Engineer: The target is a DUF1292 domain-containing protein from Bacillales: MSVTYKGKEITLVQDPYIDGVSGQRPHYKATGEDVEGNEYLVTWDVKDNWEEIEDESEMCDWNQYEVQQA

The starting binder is a nanobody, numbered sequentially along its chain: QVQLQESGGGLVQPGGSLRLSCAASGFTFSLASMSWVRQAPGEGREWVSDINHDGSHTFYADSVKGRFTIARDNVKNTLYLLMDSLKSDDTAVYYCARFSLTTVGGGLVPSIHWGQGTQVTVSS

Folding the sequences together gives this model.
Amino acid sequence: MSVTYKGKEITLVQDPYIDGVSGQRPHYKATGEDVEGNEYLVTWDVKDNWEEIEDESEMCDWNQYEVQQA
Amino acid sequence: QVQLQESGGGLVQPGGSLRLSCAASGFTFSLASMSWVRQAPGEGREWVSDINHDGSHTFYADSVKGRFTIARDNVKNTLYLLMDSLKSDDTAVYYCARFSLTTVGGGLVPSIHWGQGTQVTVSS
Repeated sequence: MSVTYKGKEITLVQDPYIDGVSGQRPHYKATGEDVEGNEYLVTWDVKDNWEEIEDESEMCDWNQYEVQQA
Repeated sequence: QVQLQESGGGLVQPGGSLRLSCAASGFTFSLASMSWVRQAPGEGREWVSDINHDGSHTFYADSVKGRFTIARDNVKNTLYLLMDSLKSDDTAVYYCARFSLTTVGGGLVPSIHWGQGTQVTVSS
């Protein structure tokens, strides 16, 4: 499972998980690594109607992500 | 292939407690994000709780916060839901679920796998 950042392939090392305080807008996140072993944090923002979404697979546009080097 | 088997449901009085279990196989459980979802009669599925791969992050729906506890045992590949202070509106079929992403054709495709569910009935 991989994302792309500045032309690099970043392999996710865990399933995305929801993070935040219950009752507030959450986000999804996962850690990734490039081929050199550098660590990255990948995050997904939830859709505006997230409170009405019953299926976790629809919580985000999974191809719209942000990447930060850890 | 992903397999999820819930157990521990039953009939309980209001104010009672239950512990649900979910036995998992067919994937690396210790890397997976796991959740509990419930479905009451005639309603859509409602997300209940989520736990990340090592249990360091948990998330609860407001309707169950303070009453339910999600937990996992990565040695036994088992997910749990500890339910306290049960109310009649907690009556539902409870499912454990695994959400994951896969890469297909350069894009991310979400996937969710469900167990068969276990019935919880809260009735006097």

Analyst: All structures and binding changes here are computed predictions, not laboratory measurements.

Engineer: Does the binder edit p.Gly107Asn give the target a stronger partner than the starting design?

Analyst: No, a roughly equivalent one is predicted, so Gly107 stays. Either residue at this CDR3 position only grazes target Asn63. Elsewhere, the binder loses contact with target Val21 and Ser22 at no apparent cost.

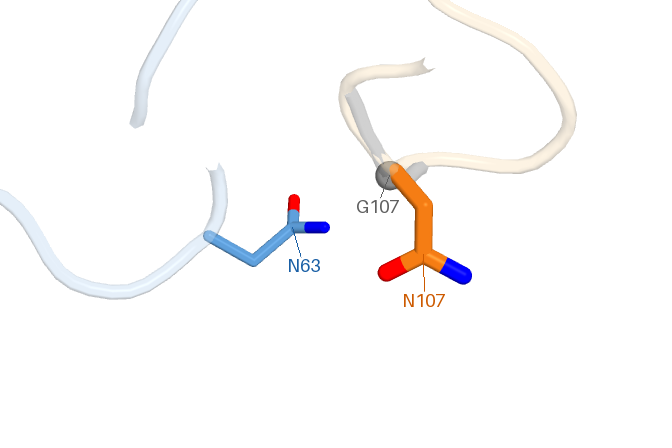
The p.Gly107Asn edit beside target Asn63, with the old side chain gray, the new one orange and target residues blue. Dashes in these pictures mark polar contacts in a single prediction; the text counts only contacts that most of the models share.

Engineer: Would a variant with p.Asn52Trp, p.His53Val and p.Ser100Phe beat the starting design?

Analyst: Most likely, yes, and all three carry forward. In CDR2, Trp52 keeps the contact with target Tyr17, adds Asp19 and Lys29, and hydrogen-bonds to the Ile18 backbone. Binder Val53 trades histidine's hydrogen bond to target Gln14 for packing against Tyr17, while CDR3 position 100 still only brushes target Asp15. The broad indole ring plausibly helps, but no edit is isolated.

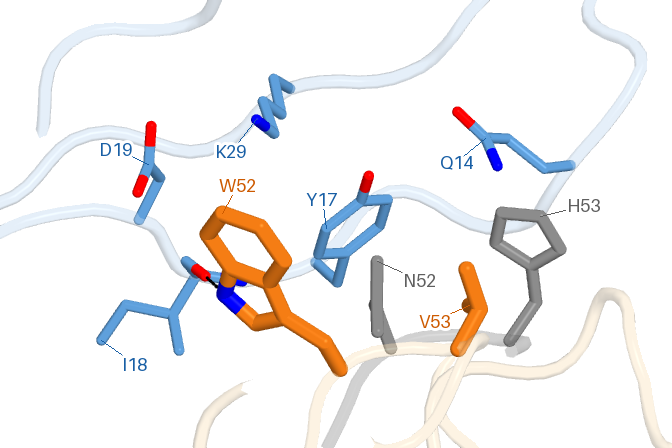
The p.Asn52Trp and p.His53Val edits with target Gln14, Tyr17, Ile18, Asp19 and Lys29.

Engineer: Does p.Phe99Tyr make this new design a weaker binder?

Analyst: Yes, far weaker in the prediction. Phe99 in CDR3 nestles among target Pro16, Tyr28, Glu56, Ser57 and Trp62, whereas the variant cannot be placed reliably. This partly nonpolar pocket may not accommodate the added hydroxyl.

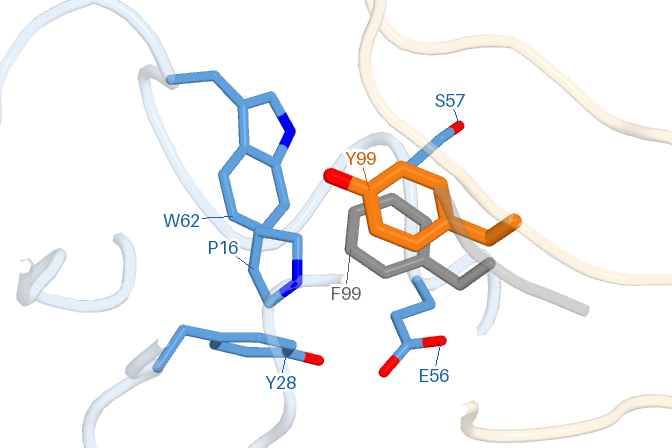
The p.Phe99Tyr edit among target Pro16, Tyr28, Glu56, Ser57 and Trp62.

Engineer: Does the p.Arg98Asn variant bind less well than the best design so far?

Analyst: Yes, much less well, as modelled. Arg98 in CDR3 forms a salt bridge with target Asp15, while short, neutral asparagine finds no lasting partner. The binder shifts, and its Leu31 and Ser33 lose their backbone hydrogen bonds to Asp15, suggesting that the charge pair anchors this region.

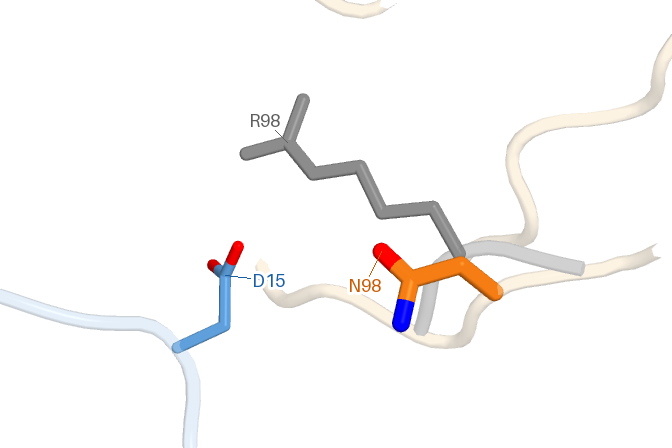
The p.Arg98Asn edit beside target Asp15.

Engineer: How would binding shift with p.Phe99Asn?

Analyst: It would likely weaken sharply, and no dependable complex emerges. A small polar amide probably cannot replace the ring's packing against target Pro16, Tyr28 and Trp62.

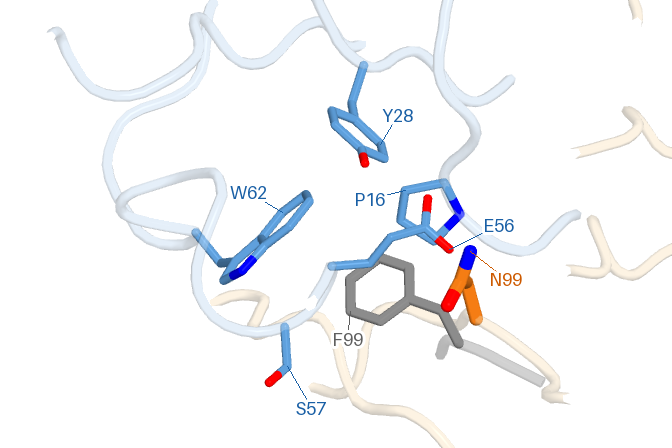
The p.Phe99Asn variant laid onto the earlier pose, with target Pro16, Tyr28 and Trp62.

Engineer: Is p.Phe100Arg predicted to improve on the best design so far?

Analyst: No, it is a step backward. Both side chains merely skim target Asp15, so the contacts don't explain the decline.

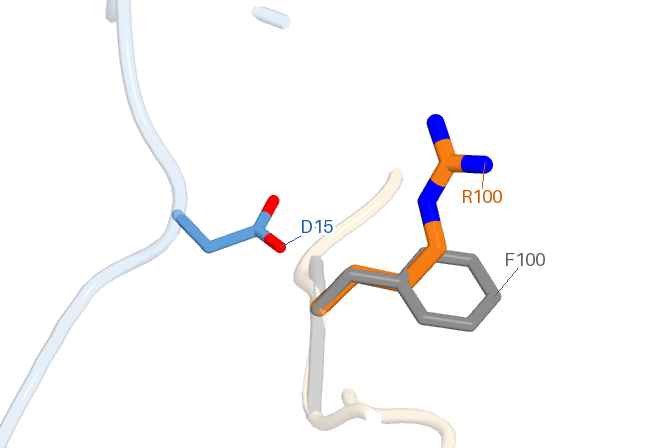
The p.Phe100Arg edit near target Asp15.

Engineer: Do p.Ala32Tyr, p.Arg98Asn and p.Leu108His together give the target a stronger partner?

Analyst: No, a far weaker one is predicted, with no trustworthy placement. Beforehand, Ala32 in CDR1 grazes target Asp15, and Leu108 in CDR3 rests against target Trp62 and Tyr65, its backbone hydrogen-bonding to Asn63. Removing the binder's Arg98 salt bridge is already costly alone, so the other edits' share is unknown.

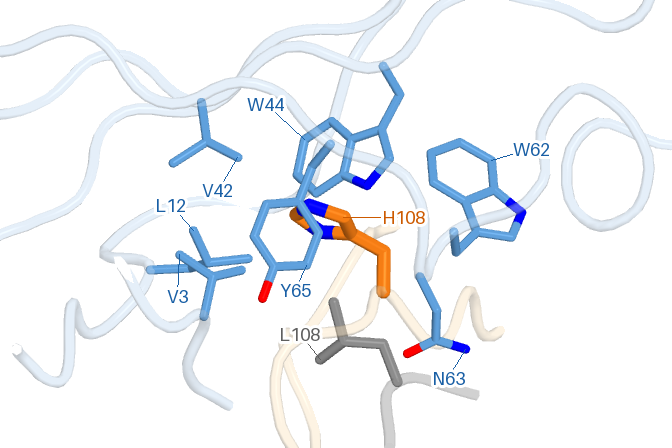
The p.Leu108His edit laid onto the earlier pose, with target Trp62, Asn63 and Tyr65.

Engineer: If p.Leu108Lys were built alone, would it beat the best design so far?

Analyst: Probably not; it would fall far short, and its binding position is uncertain. Lysine puts a charge where leucine covers target Trp62 and Tyr65, a surface that seems to prefer a nonpolar partner.

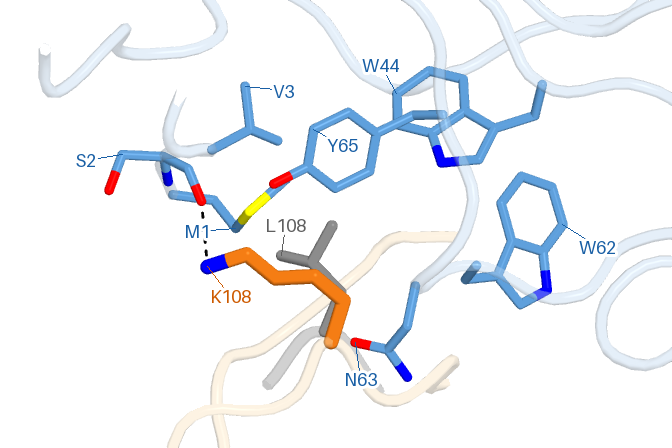
The p.Leu108Lys edit with target Met1, Trp44, Trp62, Asn63 and Tyr65.

Engineer: Does p.Ala32Gly weaken the binder?

Analyst: It is predicted to be stronger, in fact, and becomes the best design so far. Position 32 still hardly meets target Asp15, but the binder's neighbouring Ser33 now packs against that aspartate. Removing the methyl group may let CDR1 settle closer.

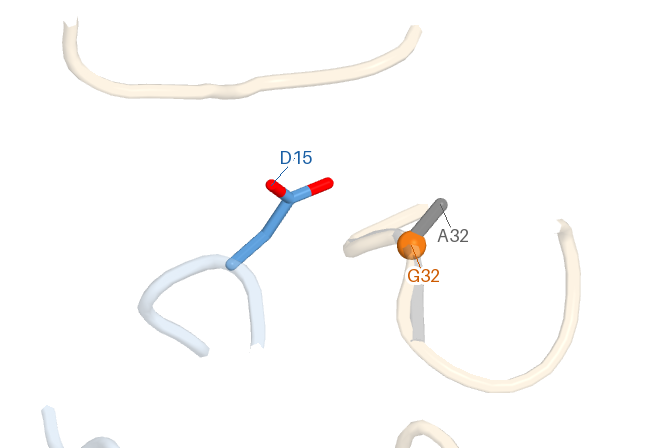
The p.Ala32Gly edit beside target Asp15.

Engineer: Does a variant with p.Gly32Val, p.Phe99Val and p.Thr102Ala bind less well?

Analyst: Yes, far less well by prediction, with no reliable arrangement. Binder Gly32 and CDR3's Thr102 only brush target Asp15 and Met1, respectively, while binder Phe99 fills the pocket by target Tyr28. Valine might crowd position 32 or underfill that pocket, but these effects cannot be separated.

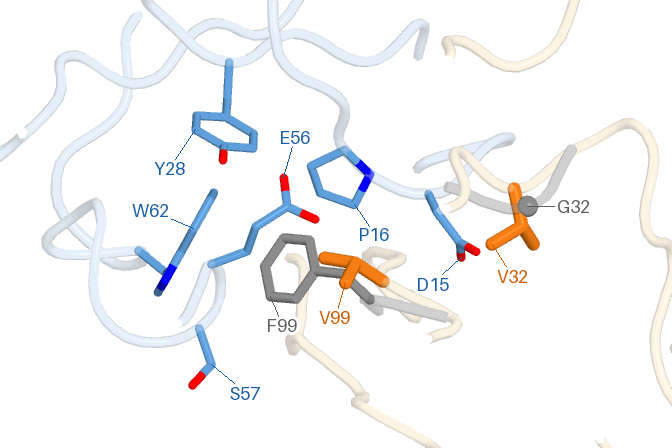
The p.Phe99Val and p.Gly32Val edits laid onto the earlier pose, with target Asp15, Pro16, Tyr28 and Trp62.

Engineer: What happens to binding if the binder takes on p.Trp52Leu?

Analyst: It would likely weaken greatly. Leucine touches target Tyr17 and Ile18, but gives up Asp19, Lys29 and the hydrogen bond to the Ile18 backbone. Binder Ser33 and Trp47 also lose contacts. Tryptophan's breadth and ring NH appear to offer more than hydrophobicity alone.

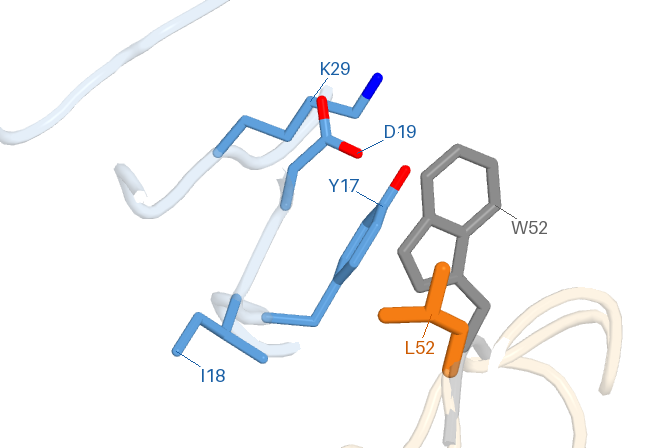
The p.Trp52Leu edit with target Tyr17, Ile18, Asp19 and Lys29.

Engineer: Is p.Phe99Leu predicted to be an improvement?

Analyst: Yes, and it carries forward. Leucine keeps the contacts with target Pro16, Tyr28, Glu56, Ser57 and Trp62, and the binder's framework Trp47 gains packing against target Glu56. The pocket apparently needs a well-fitting nonpolar group, which need not be aromatic.

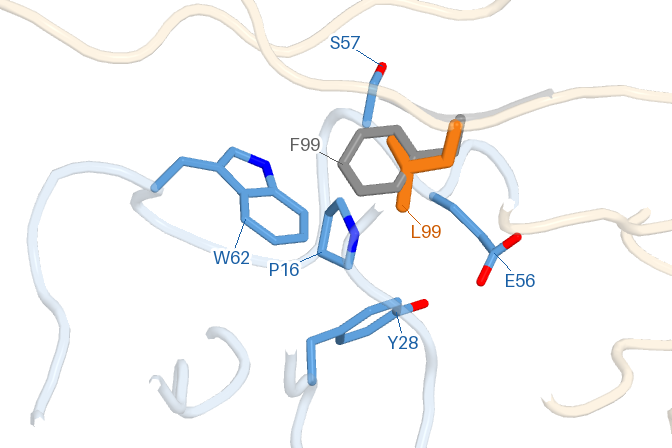
The p.Phe99Leu edit among target Pro16, Tyr28, Glu56, Ser57 and Trp62.

Engineer: Do p.Gly32Ala, p.Trp52Asn and p.Gly107Asn make a stronger partner than the best design so far?

Analyst: No, a much weaker one is expected. Binder Asn52 retains only target Tyr17, while binder Ser35 and Trp47 lose contacts at target Glu54 and Glu56. Binder positions 32 and 107 remain marginal contacts. Losing tryptophan is a plausible cause, though the favorable glycine disappears too.

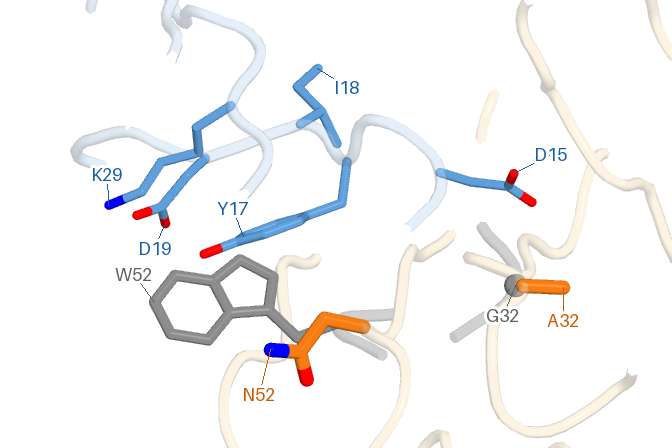
The p.Trp52Asn and p.Gly32Ala edits with target Asp15, Tyr17, Ile18, Asp19 and Lys29.

Engineer: Would combining p.Gly32Gln, p.Arg98Tyr and p.Leu99Arg beat the best design so far?

Analyst: Probably not; it would fall far behind, without a credible bound structure. The edits add bulk beside target Asp15, remove the salt bridge to it, and put a charge in the pocket by target Pro16 and Trp62. Any of these could contribute.

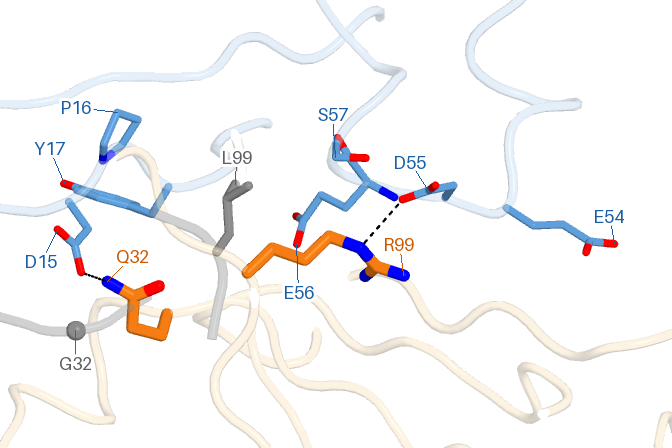
The p.Leu99Arg and p.Gly32Gln edits with target Asp15, Pro16, Glu56 and Ser57.

Engineer: Does p.Leu101Ile make this a weaker binder?

Analyst: Yes, weaker as computed. Both isomers at this CDR3 position lie against target Pro16, Trp44 and Trp62, so the contacts give no explanation. Isoleucine's branching near the backbone may fit less comfortably.

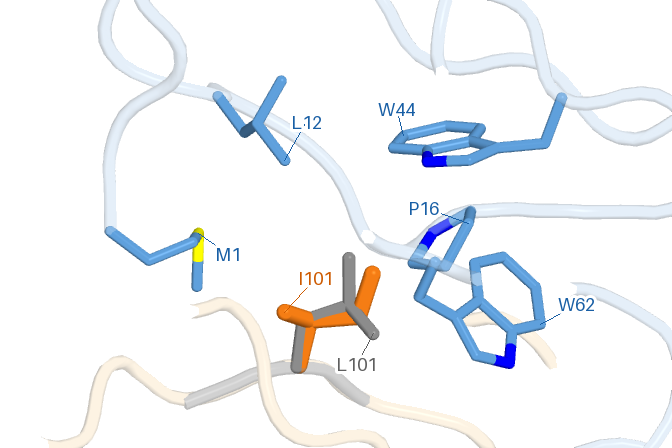
The p.Leu101Ile edit with target Pro16, Trp44 and Trp62.

Engineer: Does the p.Gly32Asn variant bind less well than the best design so far?

Analyst: Yes, far less well in the prediction, which finds no convincing placement. Glycine scarcely touches target Asp15, yet it outperforms both alanine and asparagine, suggesting that space or backbone flexibility matters here.

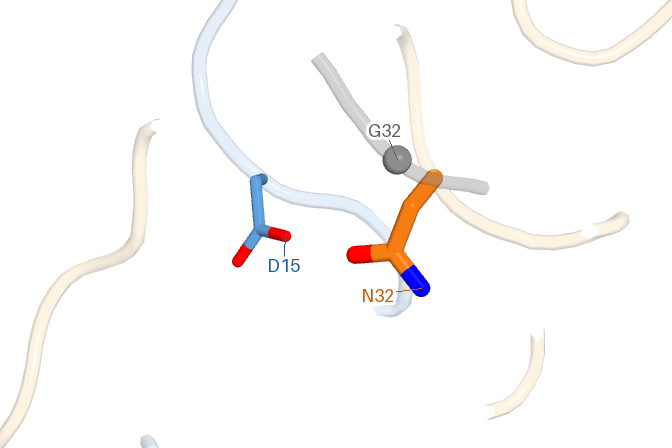
The p.Gly32Asn edit beside target Asp15.

Engineer: How would p.Asp50Phe shift binding?

Analyst: It would likely weaken it severely. Asp50 in CDR2 touches target Ile18 and sits near the like-charged Glu56. Phenylalanine removes that charge and contacts both, but binder Ser35 and Trp47 lose their hydrogen bonds to target Glu56 and Glu54, and binder Ser33 leaves target Tyr17. The ring's bulk may outweigh any relief from repulsion.

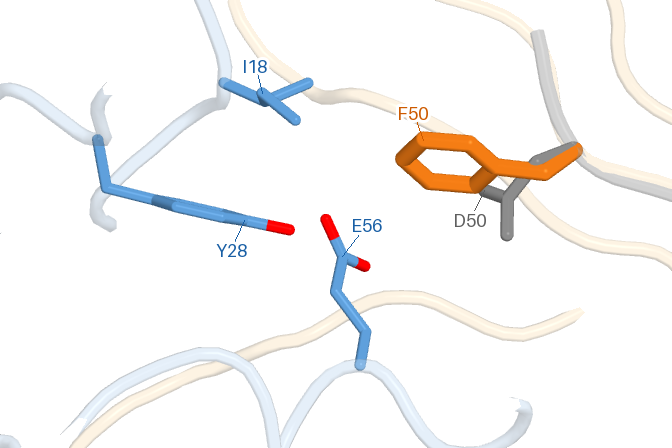
The p.Asp50Phe edit with target Ile18, Tyr28 and Glu56, the old binder laid onto the new pose.

Engineer: Are p.Val53Gln, p.Phe59Trp and p.Pro110Trp together predicted to be an improvement?

Analyst: No, a large step backward, with no dependable complex. Beforehand, CDR2's Val53 meets target Tyr17, its Phe59 meets target Ile18 and Asp19, and CDR3's Pro110 meets target Ser57 and Trp62. Every replacement is larger, so crowding is possible, but no single edit can be blamed.

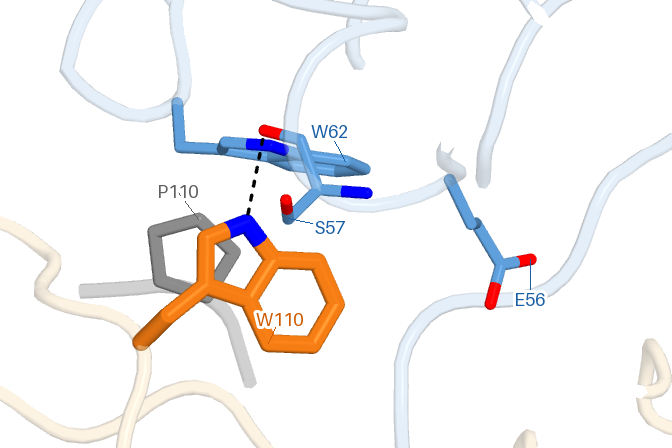
The p.Pro110Trp edit with target Glu56, Ser57 and Trp62.

Engineer: Which design is best overall?

Analyst: The one carrying p.Ala32Gly, p.Asn52Trp, p.His53Val, p.Phe99Leu and p.Ser100Phe, predicted to bind far better than the start: QVQLQESGGGLVQPGGSLRLSCAASGFTFSLGSMSWVRQAPGEGREWVSDIWVDGSHTFYADSVKGRFTIARDNVKNTLYLLMDSLKSDDTAVYYCARLFLTTVGGGLVPSIHWGQGTQVTVSS

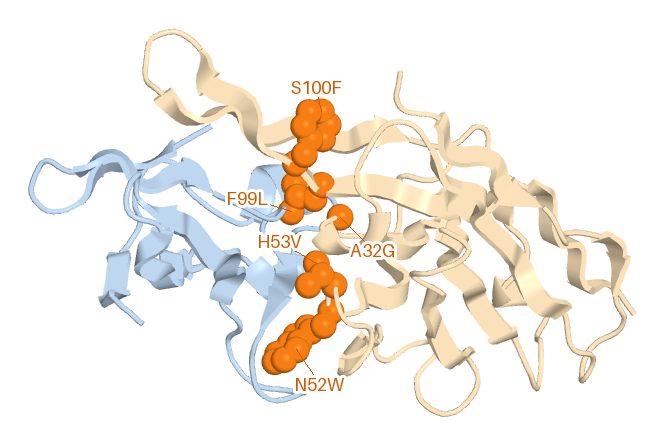
The whole final complex, with the target pale blue, the binder pale orange and side chains that differ from the start as orange spheres.

Engineer: What does this target want from a binder?

Analyst: The predictions favor nonpolar CDR3 side chains around target Pro16 and Trp62, with leucines at binder positions 99, 101 and 108, alongside Pro110. At target Asp15, they favor a salt bridge from binder Arg98 and backbone hydrogen bonds from binder Leu31 and Ser33, with glycine between them. Along target Tyr17 to Asp19, they favor the broad, hydrogen-bonding ring of binder Trp52, flanked by Val53 and Phe59.

On the binder, they argue against polar groups at 99, lysine at 108, arginine at 100, isoleucine at 101, added bulk at 32, phenylalanine at 50, and giving up Arg98 or Trp52.